# Editing a minibinder against RecX

The target, regulatory protein RecX (possibly a single domain of it): MADEVLSRFEEVGLINDSAFADAWVESRHHGRGLARRALARELRTKGVDSALIDEAVAQLDSEQEEATARELVARKLRSTRGLDRDKRLRRLAGMLARKGYPEGMALRVVRQALEGEDTEGLEDEGY

The starting binder, 92 residues long: MSFRERLIAEVRDLLEHLSDEDTRNESVPVSRRELRTILREIYRAVGSQQARWLEEAKIEESDPSSPVVVLTPPDRKLLRVFFRGILKRLEQ

Predicted structure:
């Protein structure tokens, strides 16, 4: 990296702001499970410039978001077993919605997790 | 030693701790009080809004009864980026 060329007073500040926003997004996504929509709202509330927000959240793609959503659901799946299926779906999808996941992805991920739970029981039977 | 010189030394020490290659893929605990103090001192020294955001995210959102904040590898990267930028501002 050409840090020396970019170390002029104003350029260093701009690069550090961009690098900070990028690292912030990575930290918050992995630490709190926030999807791009929630990360953008968080940065907007803090007054970050919209162009910088767009650049920072673009580092996440739908594949990374979906992987995180699956992990979040997997961690809570067992704790919802006392609820009927409709309540499980609403609770798990609601958790993803509050973290900024699109509704279609959230419902798909939760349905797949519930179905995988049933299938795992059958697969253990012997082959 | 002046306030600014002490702050530079504290930031360098913590940055080195967060940059340890032997533990780069591990979460590390840091003193909650020391992290809060260094972030507040940075804010006083240079007015960094990023210091305030980090205090909110790592101190205010963490368990207040715990003497440590556990920093995951992404958290360590975030703080390294921040502290490097702060050192450049403090050393100007």
């Amino acid at each position: 990296m050409a840090d020396e060329v970019l170390s002029r007073f104003e350029e260093v500040g701009l690069i550090n702001d961009s690098a900070f926003a990028d690292a912030w997004v990575e930290s918050r996504h992995h630490g709190r499970g926030l999807a791009r929509r929630a990360l953008a709202r968080e940065l907007r509330t803090k007054g970050v410039d919209s162009a910088l927000i767009d650049e920072a959240v673009a580092q996440l793609d739908s594949e990374q978001e979906e992987a995180t959503a699956r992990e979040l659901v997997a961690r809570k799946l067992r704790s919802t077993r006392g609820l009927d299926r409709d309540k499980r779906l609403r609770r798990l999808a609601g958790m993803l919605a509050r973290k900024g996941y699109p509704e279609g992805m959230a419902l798909r991920v939760v349905r797949q997790a519930l179905e995988g739970e049933d299938t795992e029981g059958l697969e253990d039977e012997g082959y | 030693m002046s306030f600014r010189e002490r702050l530079i030394a504290e930031v360098r020490d913590l940055l080195e701790h967060l940059s340890d290659e032997d533990t780069r893929n591990e979460s590390v605990p840091v003193s909650r009080r020391e992290l809060r103090t260094i972030l507040r001192e940075i804010y006083r020294a240079v007015g960094s809004q990023q210091a305030r955001w980090l205090e909110e995210a790592k101190i205010e959102e963490s368990d207040p009864s715990s003497p440590v904040v556990v920093l995951t590898p992404p958290d360590r990267k975030l703080l390294r980026v921040f502290f490097r930028g702060i050192l450049k501002r403090l050393e100007q």

The site on RecX is mostly helical. F20, A23 and W24 form a hydrophobic patch, bordered by the polar residues E26, S27, R28, H30, R32 and K46 and by a loop carrying L14, I15 and N16. The binder meets this surface with its helices 3 and 4.

All structures and binding outcomes here come from computation, not measurement. Each round edits the running best, initially the starting binder, and is compared with it.

## Round 1: W53Y

W53Y is strongly disfavored by the calculation. On binder helix 3, W53 touches target F20, W24, K46 and V48, whereas the tyrosine variant cannot be placed reliably. Its smaller ring probably cannot span the same surface.

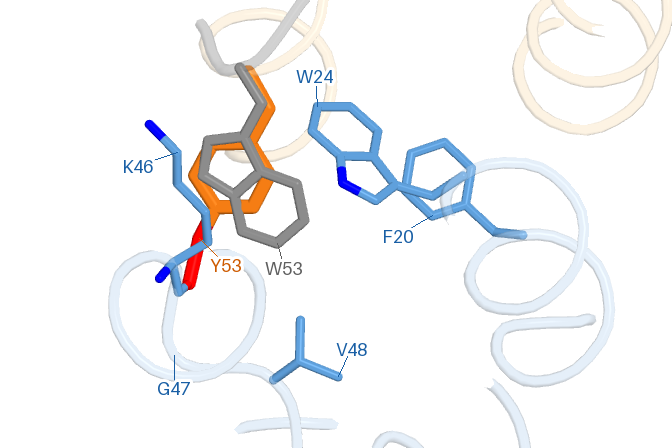
W53Y, with the old side chain gray, the new one orange, and target F20, W24, K46 and V48 blue. In every panel, a dashed line is a polar contact in that particular model; the text goes by what most predictions agree on, which may be fewer bonds.

## Round 2: Q50L/F82Y

With Q50L/F82Y, the modelled interface deteriorates sharply. Binder Q50 hydrogen-bonds to target D17, and both edited residues originally touch target F20. Leucine cannot form that bond, but the variant's placement is uncertain, and this round cannot separate the edits.

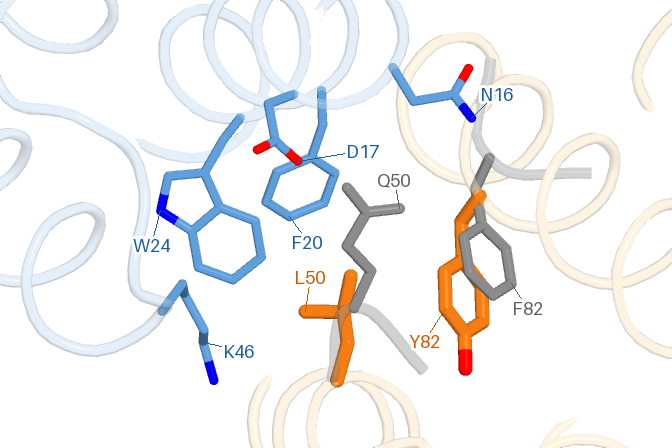
Q50L/F82Y with target N16, D17, F20, W24 and K46.

## Round 3: L54I/F82N

The calculation heavily disfavors L54I/F82N. Binder L54 and F82 rest against target F20 from helices 3 and 4, and no dependable arrangement survives their replacement. Isoleucine's different branching, asparagine's polarity or both may spoil this hydrophobic fit.

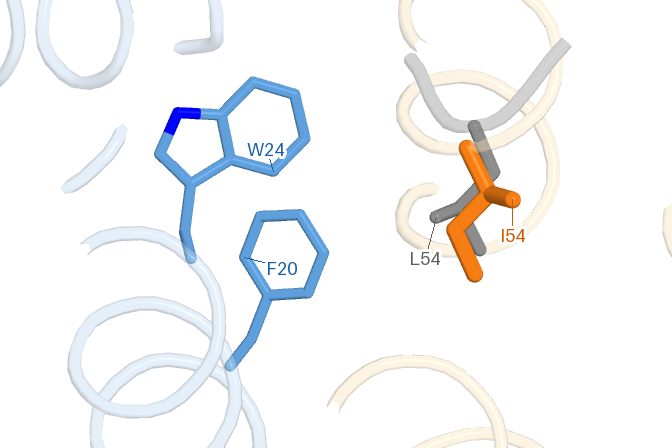
L54I with target F20 and W24.

## Round 4: N25G

N25G makes the modelled interface deteriorate severely. Binder N25 lies in a loop without lasting target contact, yet the variant has no clear binding position. The contacts do not explain this, though glycine might loosen the loop.

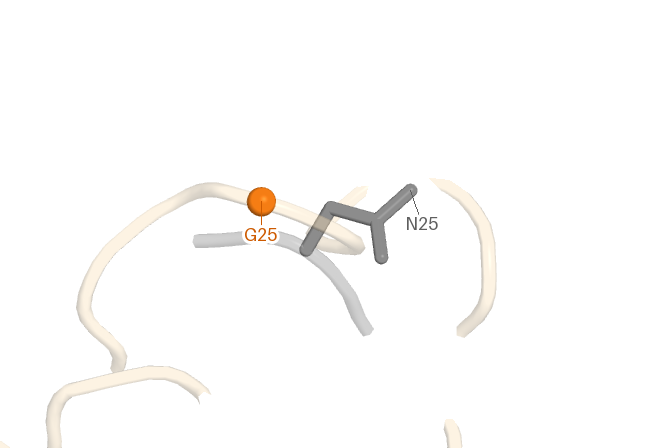
N25G, with no target residue close enough to draw.

## Round 5: E10S

E10S is favored by the calculation and enters the running best. Neither glutamate nor serine steadily touches RecX from this position on helix 1, so the gain has no evident source at the interface.

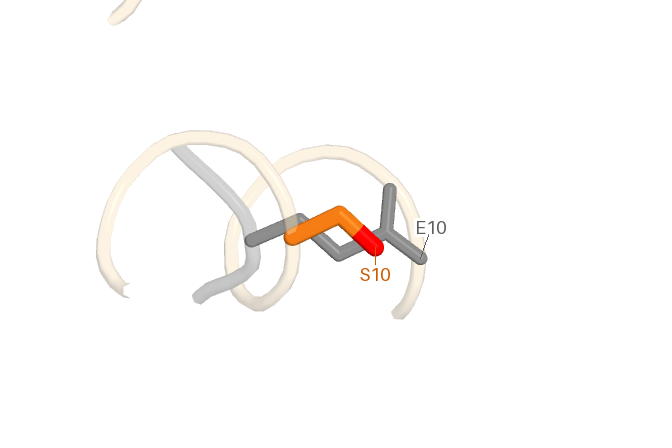
E10S, with no target residue nearby.

## Round 6: Q50M

Q50M is strongly disfavored. In the running best, Q50 on helix 3 leans against target F20; with methionine, the complex becomes uncertain. The side chains are similar in length, suggesting that glutamine's polar tip matters.

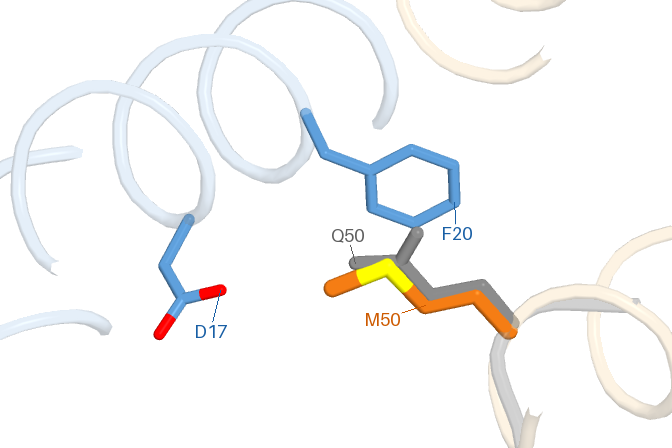
Q50M laid onto the earlier pose, with target D17 and F20.

## Round 7: P74R/F82L

The modelled interface deteriorates greatly under P74R/F82L. On binder helix 4, P74 fits against target E26, S27 and H30, while F82 meets target F20. The variant finds no reliable orientation, perhaps because arginine crowds the site or leucine loses aromatic packing.

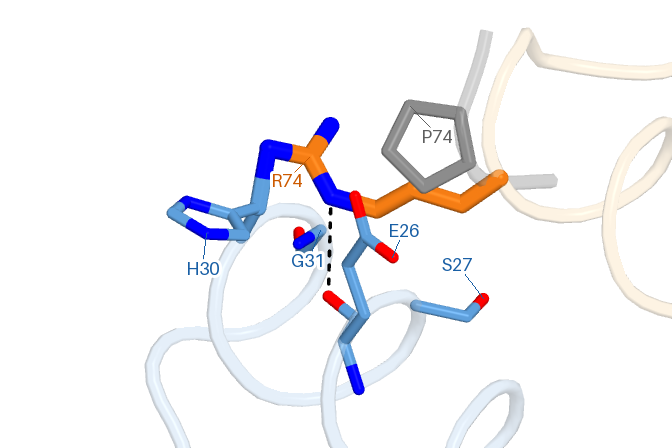
P74R with target E26, S27, H30 and G31.

## Round 8: W53I/L54S

W53I/L54S is disfavored by a wide margin. Binder W53 covers target F20, W24, K46 and V48, and its neighbor L54 now touches target W24. Shrinking both plausibly removes too much nonpolar surface, although the new contacts cannot be trusted.

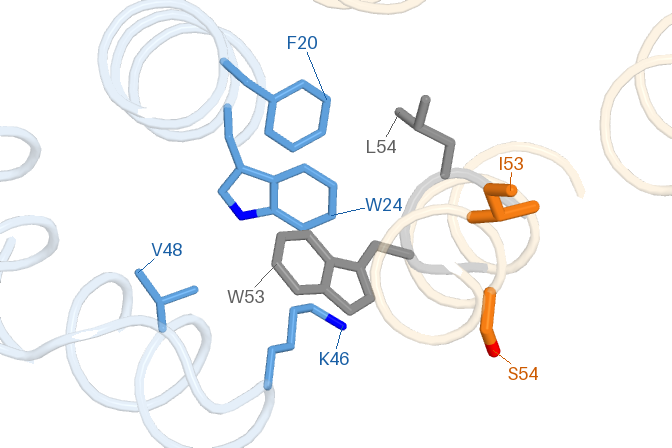
W53I/L54S laid onto the earlier pose, with target F20, W24, K46 and V48.

## Round 9: F82Y

F82Y leaves the modelled interface about as good as before and is not kept. Tyrosine preserves the contact with target F20, and binder Q50 gains a hydrogen bond to the backbone of target L14. This tolerance points to Q50L as the likelier problem in round 2, although that design lacks E10S.

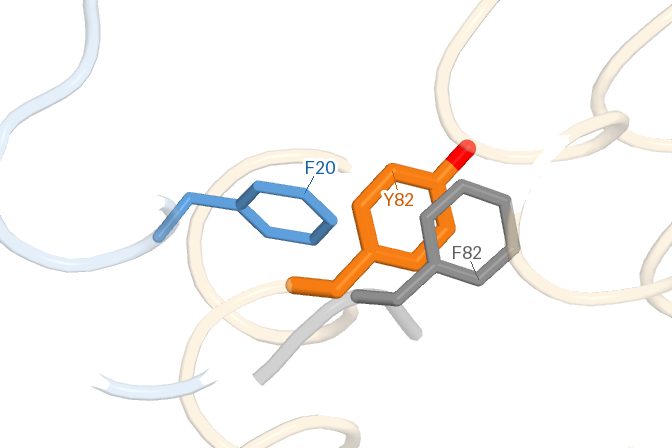
F82Y beside target F20.

## Round 10: V46T

With V46T the modelled interface improves, and the edit joins E10S in the running best. Threonine swaps a methyl group for a hydroxyl on binder helix 2. Neither residue holds a target contact, leaving the benefit unexplained.

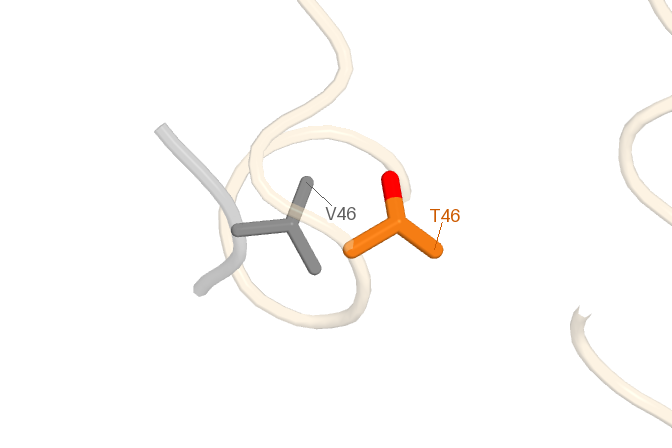
V46T, with no target residue in range.

## Round 11: Q50N

The calculation strongly disfavors Q50N. Binder Q50 now touches target I15 and F20 and hydrogen-bonds to the I15 backbone, while the variant cannot be positioned with confidence. Asparagine keeps the amide but is one carbon shorter. Together with the leucine and methionine results, this suggests a need for both reach and polarity.

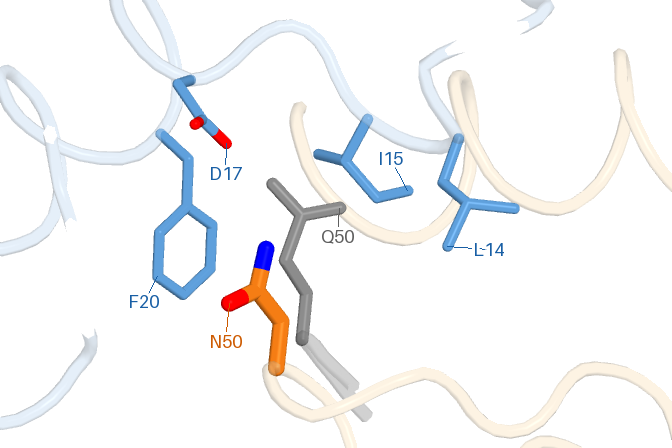
Q50N with target L14, I15, D17 and F20.

## Round 12: D75K

D75K causes a steep deterioration of the modelled interface. On binder helix 4, D75 hydrogen-bonds to target S27; with lysine, no convincing complex emerges. A long, positive side chain that cannot accept a hydrogen bond probably suits this serine poorly.

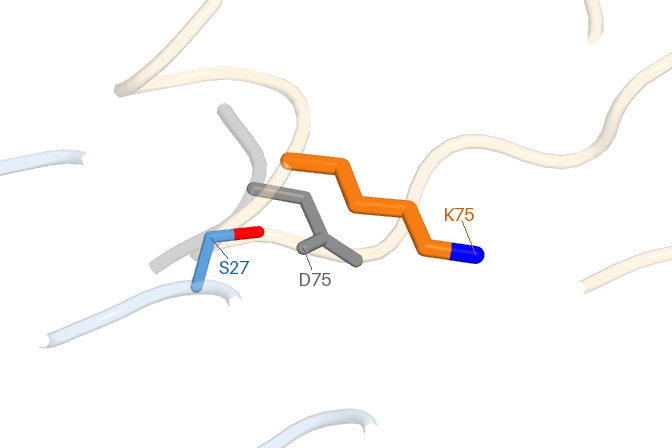
D75K beside target S27.

## Round 13: V11I/T72S

V11I/T72S is neither favored nor disfavored, so the running best stands. Binder position 11, on helix 1, has no stable target contact before or after. In a binder loop, S72 just grazes target H30, where T72 makes no lasting contact.

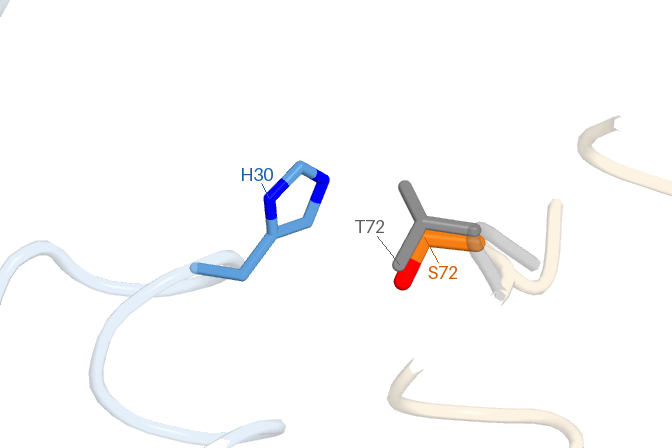
T72S near target H30.

## Round 14: K58L/T72S

The calculation favors K58L/T72S, and both edits carry forward. On binder helix 3, leucine gives up the hydrogen bond from K58 to target S27 and finds no steady replacement. Binder S72 again brushes target H30, while binder V81 gains a backbone hydrogen bond to target N16. A small shift in seating may be responsible. Round 13 hints that K58L matters, but neither edit is tested alone.

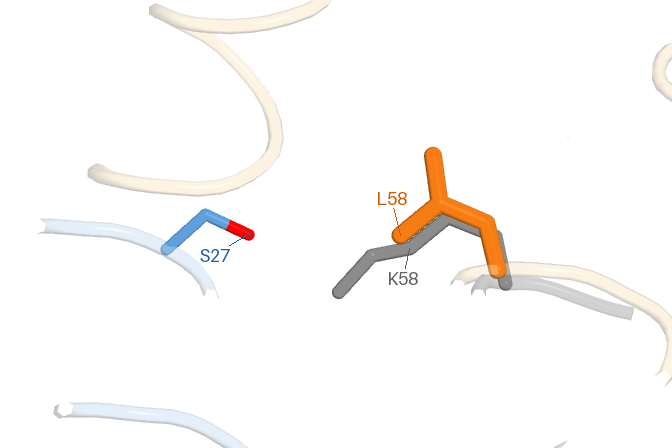
K58L beside target S27.

## Round 15: E21P/R24A

E21P/R24A makes little difference to the calculation and is dropped. These binder loop positions do not engage RecX in either version, which may be why losing both charges is tolerated.

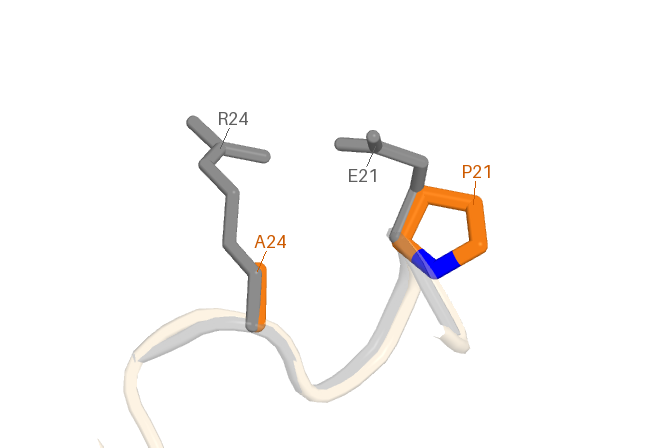
E21P/R24A, with the old binder laid onto the new pose and no target residue nearby.

## Round 16: L78K

Under L78K, the modelled interface deteriorates drastically. L78 on binder helix 4 nestles among target F20, A23, W24 and S27, and the lysine variant has no well-defined placement. Burying a charge in this largely nonpolar patch is probably too costly.

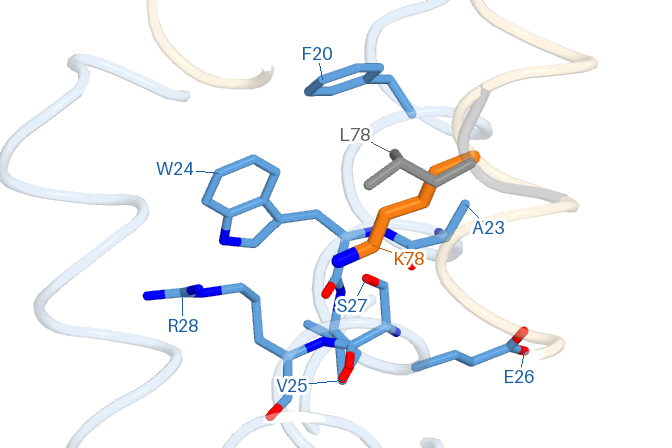
L78K laid onto the earlier pose, with target residues including F20, A23, W24 and S27.

## Round 17: E56K

E56K comes out about even and is not adopted. E56 on binder helix 3 forms a salt bridge with target K46 in the starting design, but by now hardly reaches it. Lysine makes no persistent contact, so reversing the charge apparently has little to disrupt.

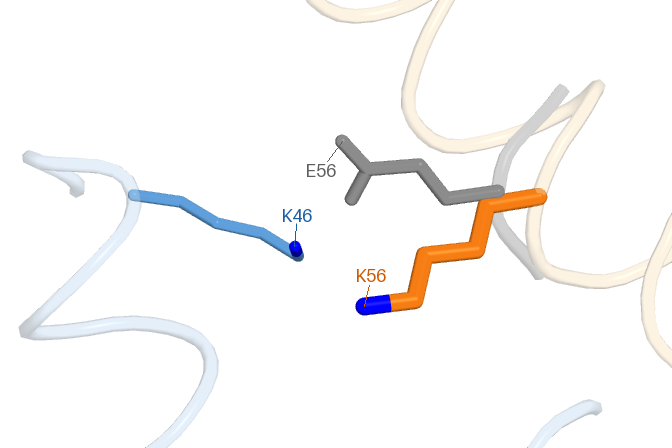
E56K near target K46.

## Round 18: K77L

K77L is disfavored by the calculation. K77 on binder helix 4 forms a salt bridge with target E26, whereas leucine keeps no regular contact. Loss of the charge pair is the likely cost.

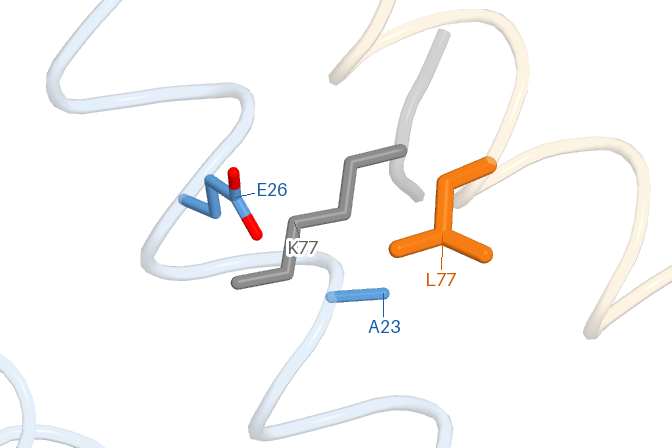
K77L with target A23 and E26.

## What RecX wants from a binder

The overall best design comes from round 14 and carries E10S/V46T/K58L/T72S. The calculation strongly favors it over the start, and its interface is predicted with confidence.

Its sequence: MSFRERLIASVRDLLEHLSDEDTRNESVPVSRRELRTILREIYRATGSQQARWLEEALIEESDPSSPVVVLSPPDRKLLRVFFRGILKRLEQ

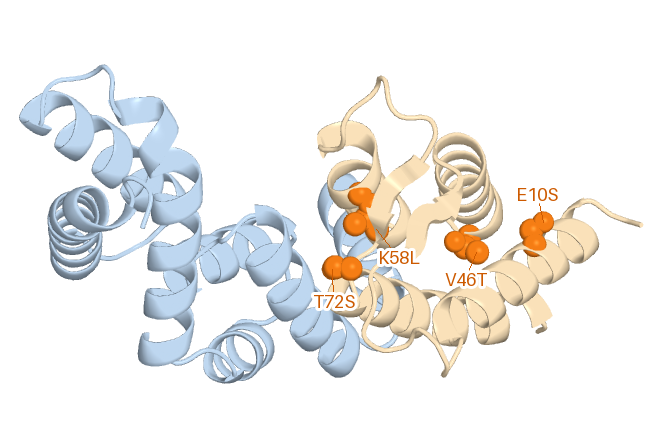
The final complex, with RecX pale blue, the binder pale orange and the E10S/V46T/K58L/T72S side chains as orange spheres.

The predictions favor a hydrophobic center built around target F20 and W24. The binder supplies a broad aromatic ring at W53, leucines at 54 and 78, and phenylalanine or tyrosine at 82. Binder A57, V81 and I86 extend the packing, though none is tested by an edit.

Around that center, the favored design has closely matched polar partners. Binder Q50 reaches the backbone of target I15 with its long amide, binder D75 hydrogen-bonds to target S27, and binder K77 offers a positive charge to target E26. Binder E61, also untested, pairs with target R28 and R32, while the compact binder P74 sits against target H30.

The predictions argue against a smaller ring at binder position 53, a shorter or nonpolar residue at 50, lysine at 75 or 78, leucine at 77 and glycine at 25. Edits at 54 and 74 are disfavored too, but only as parts of pairs. The computed gains come from leaving the central residues intact and editing positions at the margin of the interface or away from it.